Client: How does a nanobody grip a site where an oily helical face lies between charges of both signs and polar loops? The target is a PTS EIIB type-4 domain-containing protein from Lactobacillales.

Target sequence: MSEIVLTRIDDRLIHGQVMTAWVHETKGSEIIIVDDEVAQDDFLKMIINSSAPKGITVEIFSQVEAVNFFNKSESNENNIIILAKTPQVIEYLISQNIKIDSVNVGGMGARKDRFKLFRNISVNEEEVNSFKNILNENVDVFVQVTPDQKKTNIKNYL

Starting nanobody: QVQLVESGGGMVQPGGSLRLSCAASGFDSDDIIQSWVRRAPGKGPEWVSTIEEDDGYIDYADSVKGRFTISRDNAKNTLYLQMNSLKPEDTALYYCAKVNLGPPQPKKYWGQGTQVTVSS

Here is the predicted structure of the unmutated complex.
Amino acid sequence: MSEIVLTRIDDRLIHGQVMTAWVHETKGSEIIIVDDEVAQDDFLKMIINSSAPKGITVEIFSQVEAVNFFNKSESNENNIIILAKTPQVIEYLISQNIKIDSVNVGGMGARKDRFKLFRNISVNEEEVNSFKNILNENVDVFVQVTPDQKKTNIKNYL
Amino acid sequence: QVQLVESGGGMVQPGGSLRLSCAASGFDSDDIIQSWVRRAPGKGPEWVSTIEEDDGYIDYADSVKGRFTISRDNAKNTLYLQMNSLKPEDTALYYCAKVNLGPPQPKKYWGQGTQVTVSS
């Protein structure tokens, strides 16, 4: 069974240099991007793949496709990195019994419906509720852009 | 209104060079992925090169690595592609593309393209 070694929230999904650092830190072998809109757009998929680290398999799934992928009984031994734009996607995966031990928050930028929570993290009410639901499942949520930065638990600011 | 206008294409002999430009106007977004994409006759789109605005990440398709250089001039709001050691298989319509993946929805922009023809 594959192991999920990183679950990351980032508005931009992939940052080439930052993601290379995380692949090295986690020994990642496969990146699973979960986004319903991107999953249906071949042009966006092409552009996202252009920012992916070399030598790493990238799959781009809708939420339903991601659940189907993780429900396969195949004996793969991949180190999986999950990327999503929002905590709601991660909350959904947890609700579908995908084992996620912790969540990394890399970036959530300012937006009209968001307010600043902490440094580079802005959230709206729905996102706050999703973070609270994730924390209630005994899944820690840490703000950390790069592997060498100090982790900061998001619960301290909710 | 966002507009992207490619220029600098033309006919060139194998081994020659061209510099493509992509002038942007009306653009008001940050956190942008900027790319060159080409379409050869009878083929689908092929990614050529990408530059990410915020961290300076640059990458190239294997077929052009070492021959092509992507760059930008922020003062002119212009993306460039320097193409050296051109080959007949580089013949294509070249577009620039700008993509912002941020919520709520991704935004995509591309121009009309500029034709590059490499032949004897």

Consultant: Every structure and binding effect here is a model's prediction, with no assay behind it. Numbering is sequential along each chain, without an antibody scheme. The binder's framework and CDR3 cover much of the target's oily face, including Phe43, Leu44, Met46 and Ile47, while CDR2 meets target Arg12, Gln17, Ser51 and Lys54.

Client: Suppose someone swaps Ala97Arg into the binder. Is that an upgrade?

Consultant: No, a large predicted downgrade. Ala97 in CDR3 rests against target Phe43. The arginine variant cannot be placed with confidence, so its contacts are unknown. A long, charged side chain probably fits poorly where a methyl group meets an aromatic ring. The starting design remains the running best.

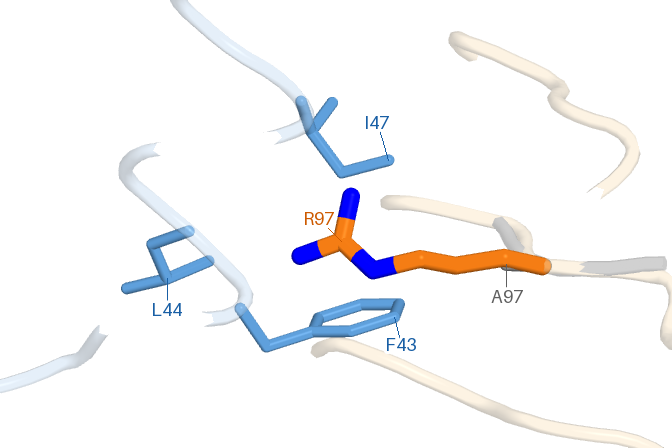
Ala97Arg laid onto the earlier pose, with the old side chain gray, the new one orange and target Phe43, Leu44 and Ile47 blue. Here and below, any dashes link polar atoms that lie close in one sampled model; some don't hold up in repeat predictions, and the text doesn't count them.

Client: Does Gly56Ser leave binding unchanged?

Consultant: Yes, essentially unchanged in the model, and it is not kept. Glycine and serine at this CDR2 position both just graze target Gln17. Neighbouring binder Asp55 loses its backbone hydrogen bond to that glutamine at no evident cost.

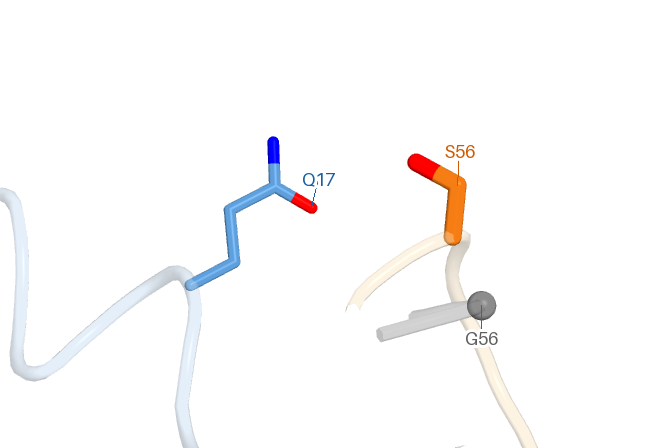
Gly56Ser beside target Gln17.

Client: Does Asp55Gly reduce affinity for the target?

Consultant: No, predicted affinity stays about as it is. Glycine gives up the aspartate's contacts with target Gln17, and binder Asp54 loses its salt bridge to target Arg12, while binder Glu52 gains contact with target His15. The lost contacts seem dispensable or compensated. The running best stands.

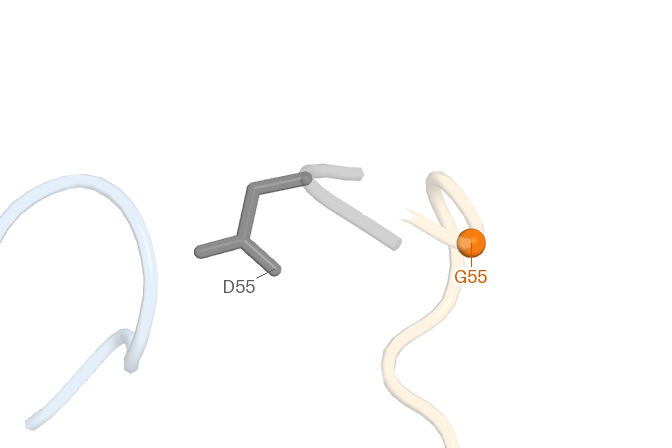
Asp55Gly, with the old binder laid onto the new pose and no target residue near enough to draw.

Client: I'm deciding whether to order Asp55Gly with Gln105Pro and Pro106Val. Does it bind better or worse than the running best?

Consultant: Neither; it is predicted to be about the same. Position 55 again lets go of target Gln17. In CDR3, Pro105 only brushes target Glu37, where glutamine lay against it. Val106 preserves the proline's contacts with target Glu37 and Leu44 and adds a backbone hydrogen bond to the former. Gains and losses may cancel, and nothing carries forward.

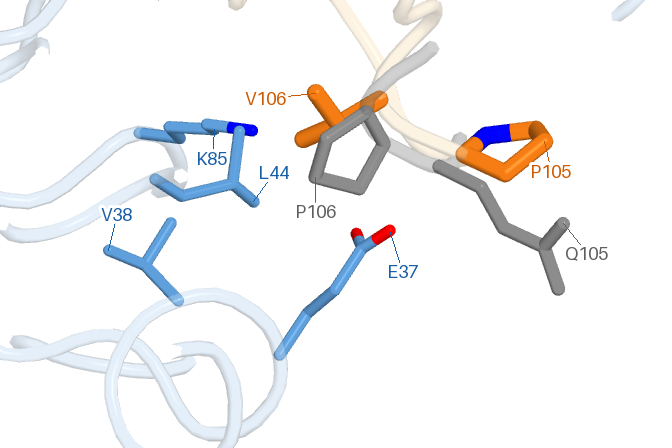
Pro106Val and Gln105Pro with target Glu37, Val38, Leu44 and Lys85.

Client: Is the combination of Asp54Asn, Tyr57Arg and Gln105Ser neutral for binding?

Consultant: Yes, computed to be roughly neutral, so it is set aside. Asn54 lacks the charge to form a salt bridge with target Arg12. Arg57 trades the tyrosine's packing for hydrogen bonds to the backbone of target Ser51 and Ala52, and Ser105 hydrogen-bonds to target Glu37. These may offset the lost bridge and the hydrogen bonds that binder Glu52 and Asp55 give up.

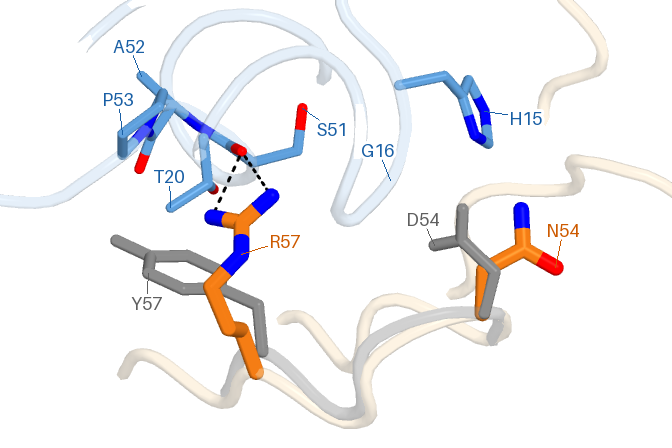
Tyr57Arg and Asp54Asn near target His15, Gly16, Ser51 and Ala52, with the old binder laid onto the new pose.

Client: Would you expect Tyr57Trp to destabilise the complex?

Consultant: No, the complex is predicted to be stabilised. Tyrosine lies against target Gly16, Gln17 and Ser51. Tryptophan covers target Gly16, Ser51 and Ala52 and hydrogen-bonds to the backbone of target Ser50. Small residues leave backbone accessible, which plausibly suits a broad ring with its own NH donor. This becomes the running best.

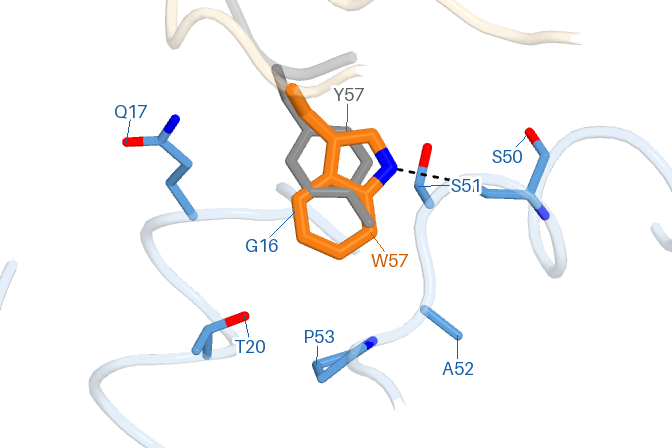
Tyr57Trp among target Gly16, Gln17, Ser50, Ser51 and Ala52.

Client: Suppose Glu52Asp, Asp55Ala and Pro106Gln go in together. Is that an upgrade?

Consultant: No, a large downgrade in the model, and all are dropped. Binder Glu52 forms a salt bridge with target Arg12 and hydrogen bonds to target Ser51 and the Gly16 backbone; the shorter aspartate only skims that glycine. Ala55 keeps packing but loses a hydrogen bond to target Gln17, and Gln106 shifts from target Glu37 toward Val38 and Lys85. Lost reach at 52 is a plausible cause, though this trial cannot isolate it.

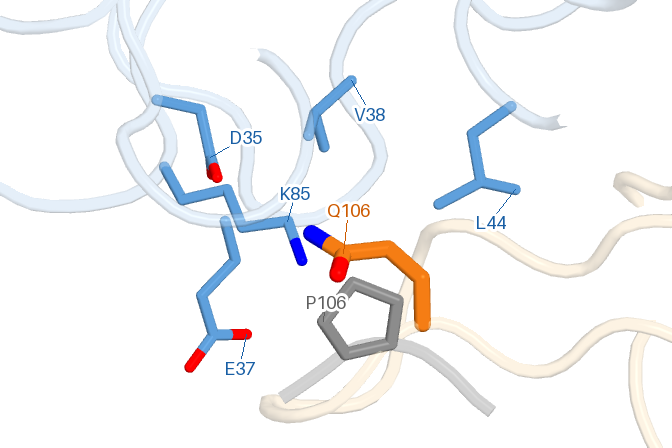
Pro106Gln with target Glu37, Val38, Leu44 and Lys85.

Client: Does Gly102Pro leave binding unchanged?

Consultant: Yes, predicted binding is much the same. Glycine in this CDR3 position hardly reaches target Asp11 and Lys85, whereas the proline ring settles against the aspartate. Binder Asp55 also gains a hydrogen bond to target His15. The added contacts bring no clear benefit, and the running best stays.

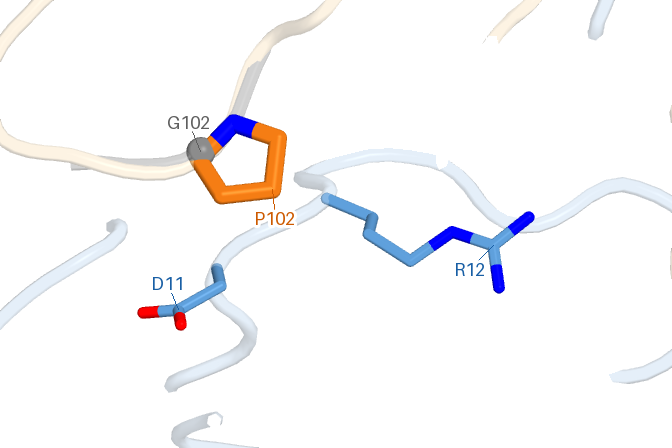
Gly102Pro beside target Asp11 and Arg12.

Client: With Trp57 in the binder, does Gly56Ser reduce affinity?

Consultant: No, it leaves modelled affinity about as it is. Serine now makes fuller contact with target Gln17, but binder Asp55 loses its hold there, and binder Asp54 loses its bridge to target Arg12. It looks like an even exchange and is not adopted.

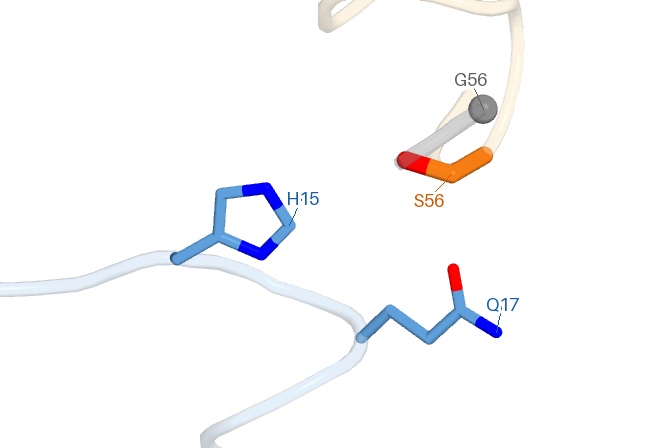
Gly56Ser with target His15 and Gln17.

Client: If I order Ile33Trp with Asp54Arg and Pro103Asn, should I expect better or worse binding?

Consultant: Far worse; predicted binding drops sharply. Arg54 puts a positive charge beside target Arg12, where aspartate offered a salt bridge. In CDR1, Trp33 spreads from the isoleucine's partner, target Ile47, onto Ile14 and Ile48. Asn103 exchanges contact with target Asp11 for a backbone hydrogen bond to target Lys85. Binder Glu52 and Trp57 each lose a hydrogen bond. Repulsion and crowding could both contribute, and none of the three is kept.

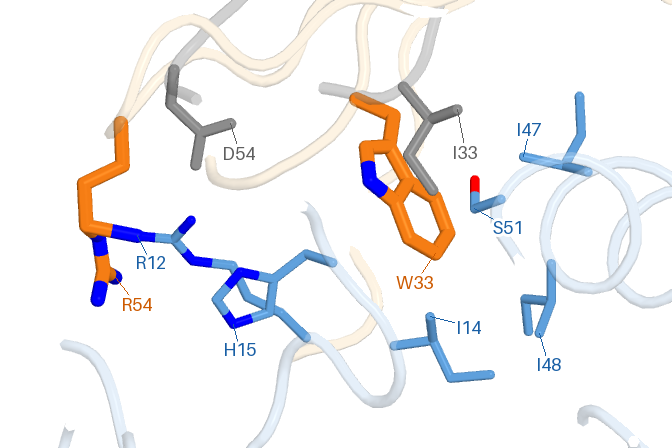
Ile33Trp and Asp54Arg near target Arg12, Ile14, Ile47 and Ile48.

Client: Is combining Asp55Gly, Gly102Pro and Gln105Pro a neutral change?

Consultant: No, it is predicted to be beneficial, and all three join the running best. Gly55 releases target Gln17, which takes a hydrogen bond from the backbone of binder Gly56 instead. Pro102 takes over contact with target Asp11 from binder Pro103, and both prolines hydrogen-bond through their backbones to target Lys85. Pro105 eases away from target Glu37, and binder Asp54 loses its salt bridge.

Proline restricts backbone motion, so CDR3 may be held in a useful shape. Each replacement also appears in an earlier neutral trial, so the credit belongs to the combination in this background.

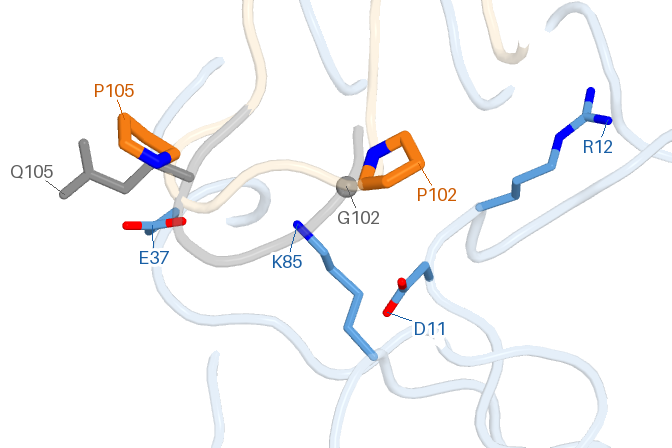
Gly102Pro and Gln105Pro with target Asp11, Arg12, Glu37 and Lys85.

Client: Would you expect Asp28Thr to destabilise the complex?

Consultant: No, computed stability stays about the same. Neither residue at this CDR1 position makes lasting contact with the target, which probably explains why removing the charge matters little. The binder keeps Asp28.

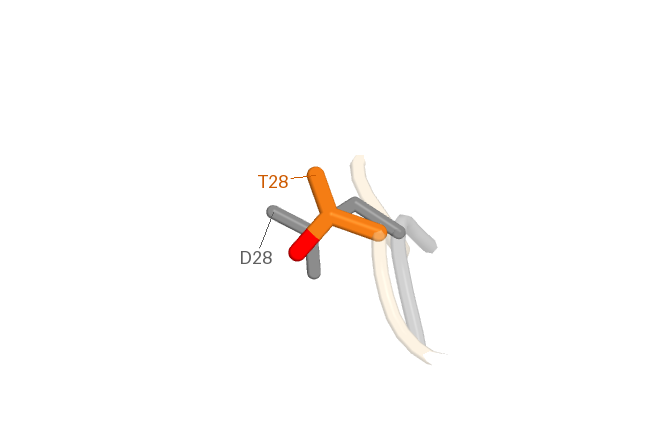
Asp28Thr, with no target residue close enough to show.

Client: Suppose Gly56Ser goes into this running best. Is it an upgrade here?

Consultant: No, more of a wash by prediction. The glycine's backbone hydrogen bond to target Gln17 gives way to packing by serine, and binder Glu52 gains a hydrogen bond to target His15. This polar edge seems to accept either arrangement. Glycine stays.

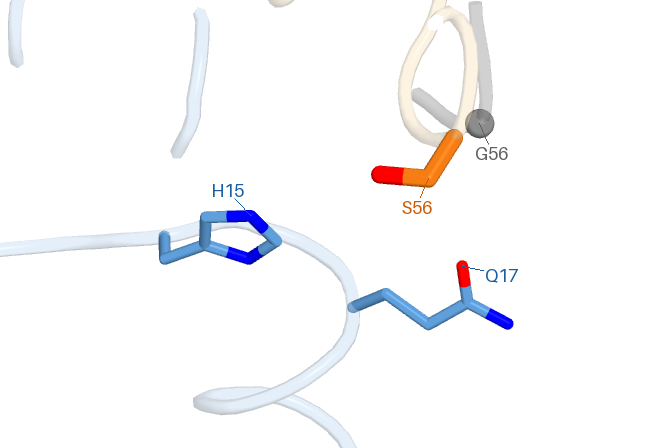
Gly56Ser near target His15 and Gln17.

Client: Do Gly56Ser, Trp57Tyr and Pro102Ala together leave binding unchanged?

Consultant: Yes, about unchanged in the model. Tyr57 covers less than tryptophan, retaining target Ser51 and hydrogen-bonding to the backbone of target Ala52. Ser56 hydrogen-bonds to target Gln17, and Ala102 preserves the proline's contacts. Binder Glu52 loses its links to target Arg12 and Ser51, so the contacts do not readily explain the even result. The running best is retained.

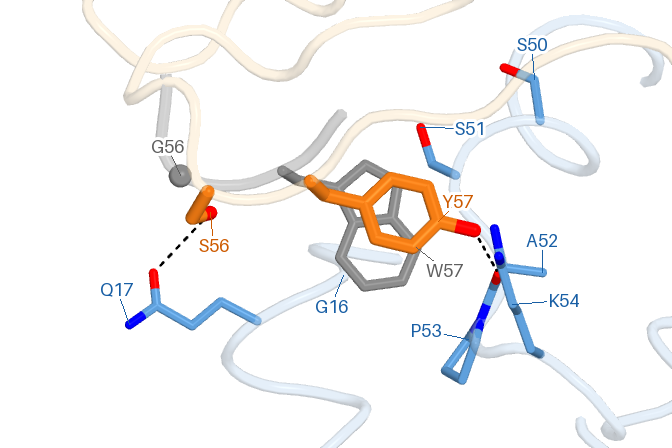
Trp57Tyr and Gly56Ser with target Gln17, Ser50, Ser51 and Ala52.

Client: Does Asp31Trp with Trp57Tyr and Pro105Lys reduce affinity?

Consultant: Yes, it reduces predicted affinity, and the set is discarded. Trp31 still touches target Arg12 but cannot replace the aspartate's salt bridge. Tyr57 again covers less surface. Lys105 reaches target Glu37 without forming a salt bridge, while binder Pro102 and Pro103 lose their hydrogen bonds to target Lys85. That fits a shaping role for Pro105, although any of the three could contribute.

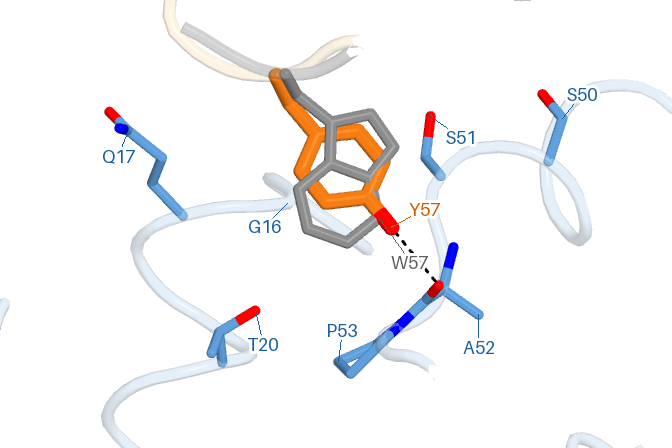
Trp57Tyr among target Gly16, Ser50, Ser51, Ala52 and Pro53.

Client: I'm considering an order for Glu52Leu with Asp59Tyr and Pro104Asp. Better or worse than the running best?

Consultant: Much worse; modelled binding falls steeply, so none is taken up. Leu52 touches target Ser51 but cannot make the glutamate's polar bonds. Tyr59 lies along target Ser50 to Pro53 at the cost of a salt bridge to target Lys54. Asp104 gives up the proline's contact with target Arg111 and brings a negative charge near target Glu37. Each upsets charge matching, and the new packing apparently cannot compensate.

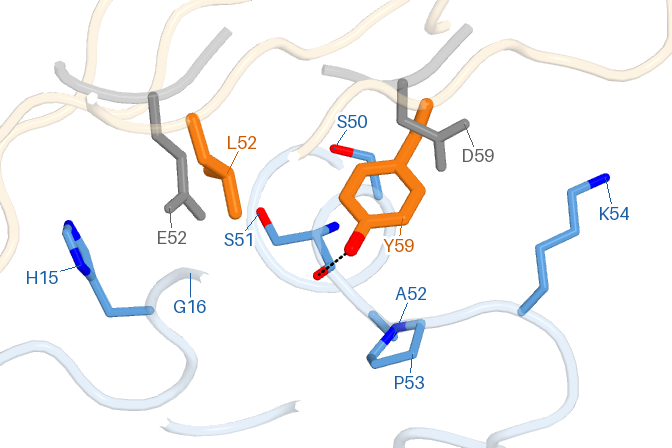
Glu52Leu and Asp59Tyr near target Gly16, Ser51, Pro53 and Lys54.

Client: Is Glu53Asp neutral as far as binding goes?

Consultant: Yes, predicted to be neutral. The glutamate has no persistent partner, while aspartate forms a salt bridge with target Arg12. That arginine already pairs with binder Asp31 and Glu52, so another acid may add little. The binder keeps Glu53.

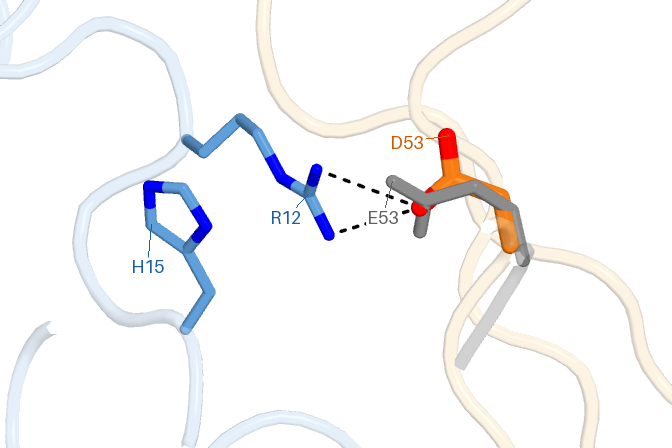
Glu53Asp beside target Arg12 and His15.

Client: Which design is best overall?

Consultant: The one carrying Asp55Gly, Tyr57Trp, Gly102Pro and Gln105Pro. It is predicted to bind far better than the start, with a confidently modelled interface.

Final sequence: QVQLVESGGGMVQPGGSLRLSCAASGFDSDDIIQSWVRRAPGKGPEWVSTIEEDGGWIDYADSVKGRFTISRDNAKNTLYLQMNSLKPEDTALYYCAKVNLPPPPPKKYWGQGTQVTVSS

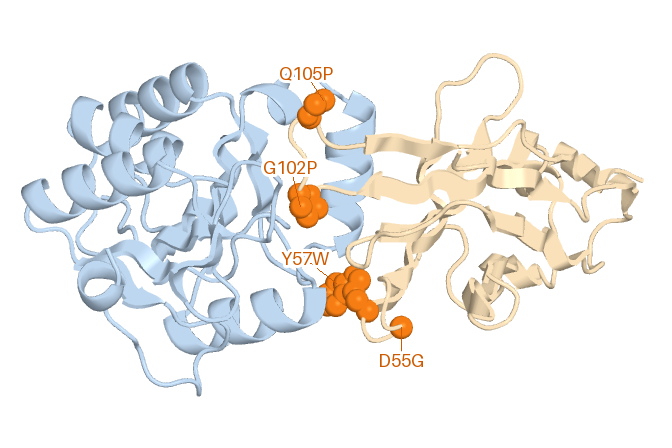
The whole final complex, with the target pale blue, the binder pale orange and side chains that differ from the start as orange spheres.

Client: What does this target want from a binder?

Consultant: The predictions favor nonpolar cover for the target's Phe43 to Ile48 stretch, supplied by binder Ile33, Val37, Trp47, Ala97, Val99, Leu101 and Trp110, though most of these are never varied. They favor a broad aromatic ring at binder position 57, where tryptophan beats tyrosine as a single replacement, although one tyrosine combination holds level. They also favor a proline-rich CDR3 presenting its backbone to target Lys85, with Pro102 and Pro105 accompanied by Gly55 in CDR2.

Around that core, the favored design matches charges: binder Asp31 and Glu52 with target Arg12, binder Asp59 with target Lys54, and binder Lys108 with target Asp41. Binder positions 28, 53 and 56 tolerate the modest replacements tried, and extra contacts alone do not ensure a gain.

The clearest thing to avoid is arginine at binder position 97. The predictions also argue against shortening binder Glu52 or making it nonpolar, putting tryptophan at 31 or 33, and placing like charges beside target Arg12 or Glu37, though those warnings rest on combined replacements.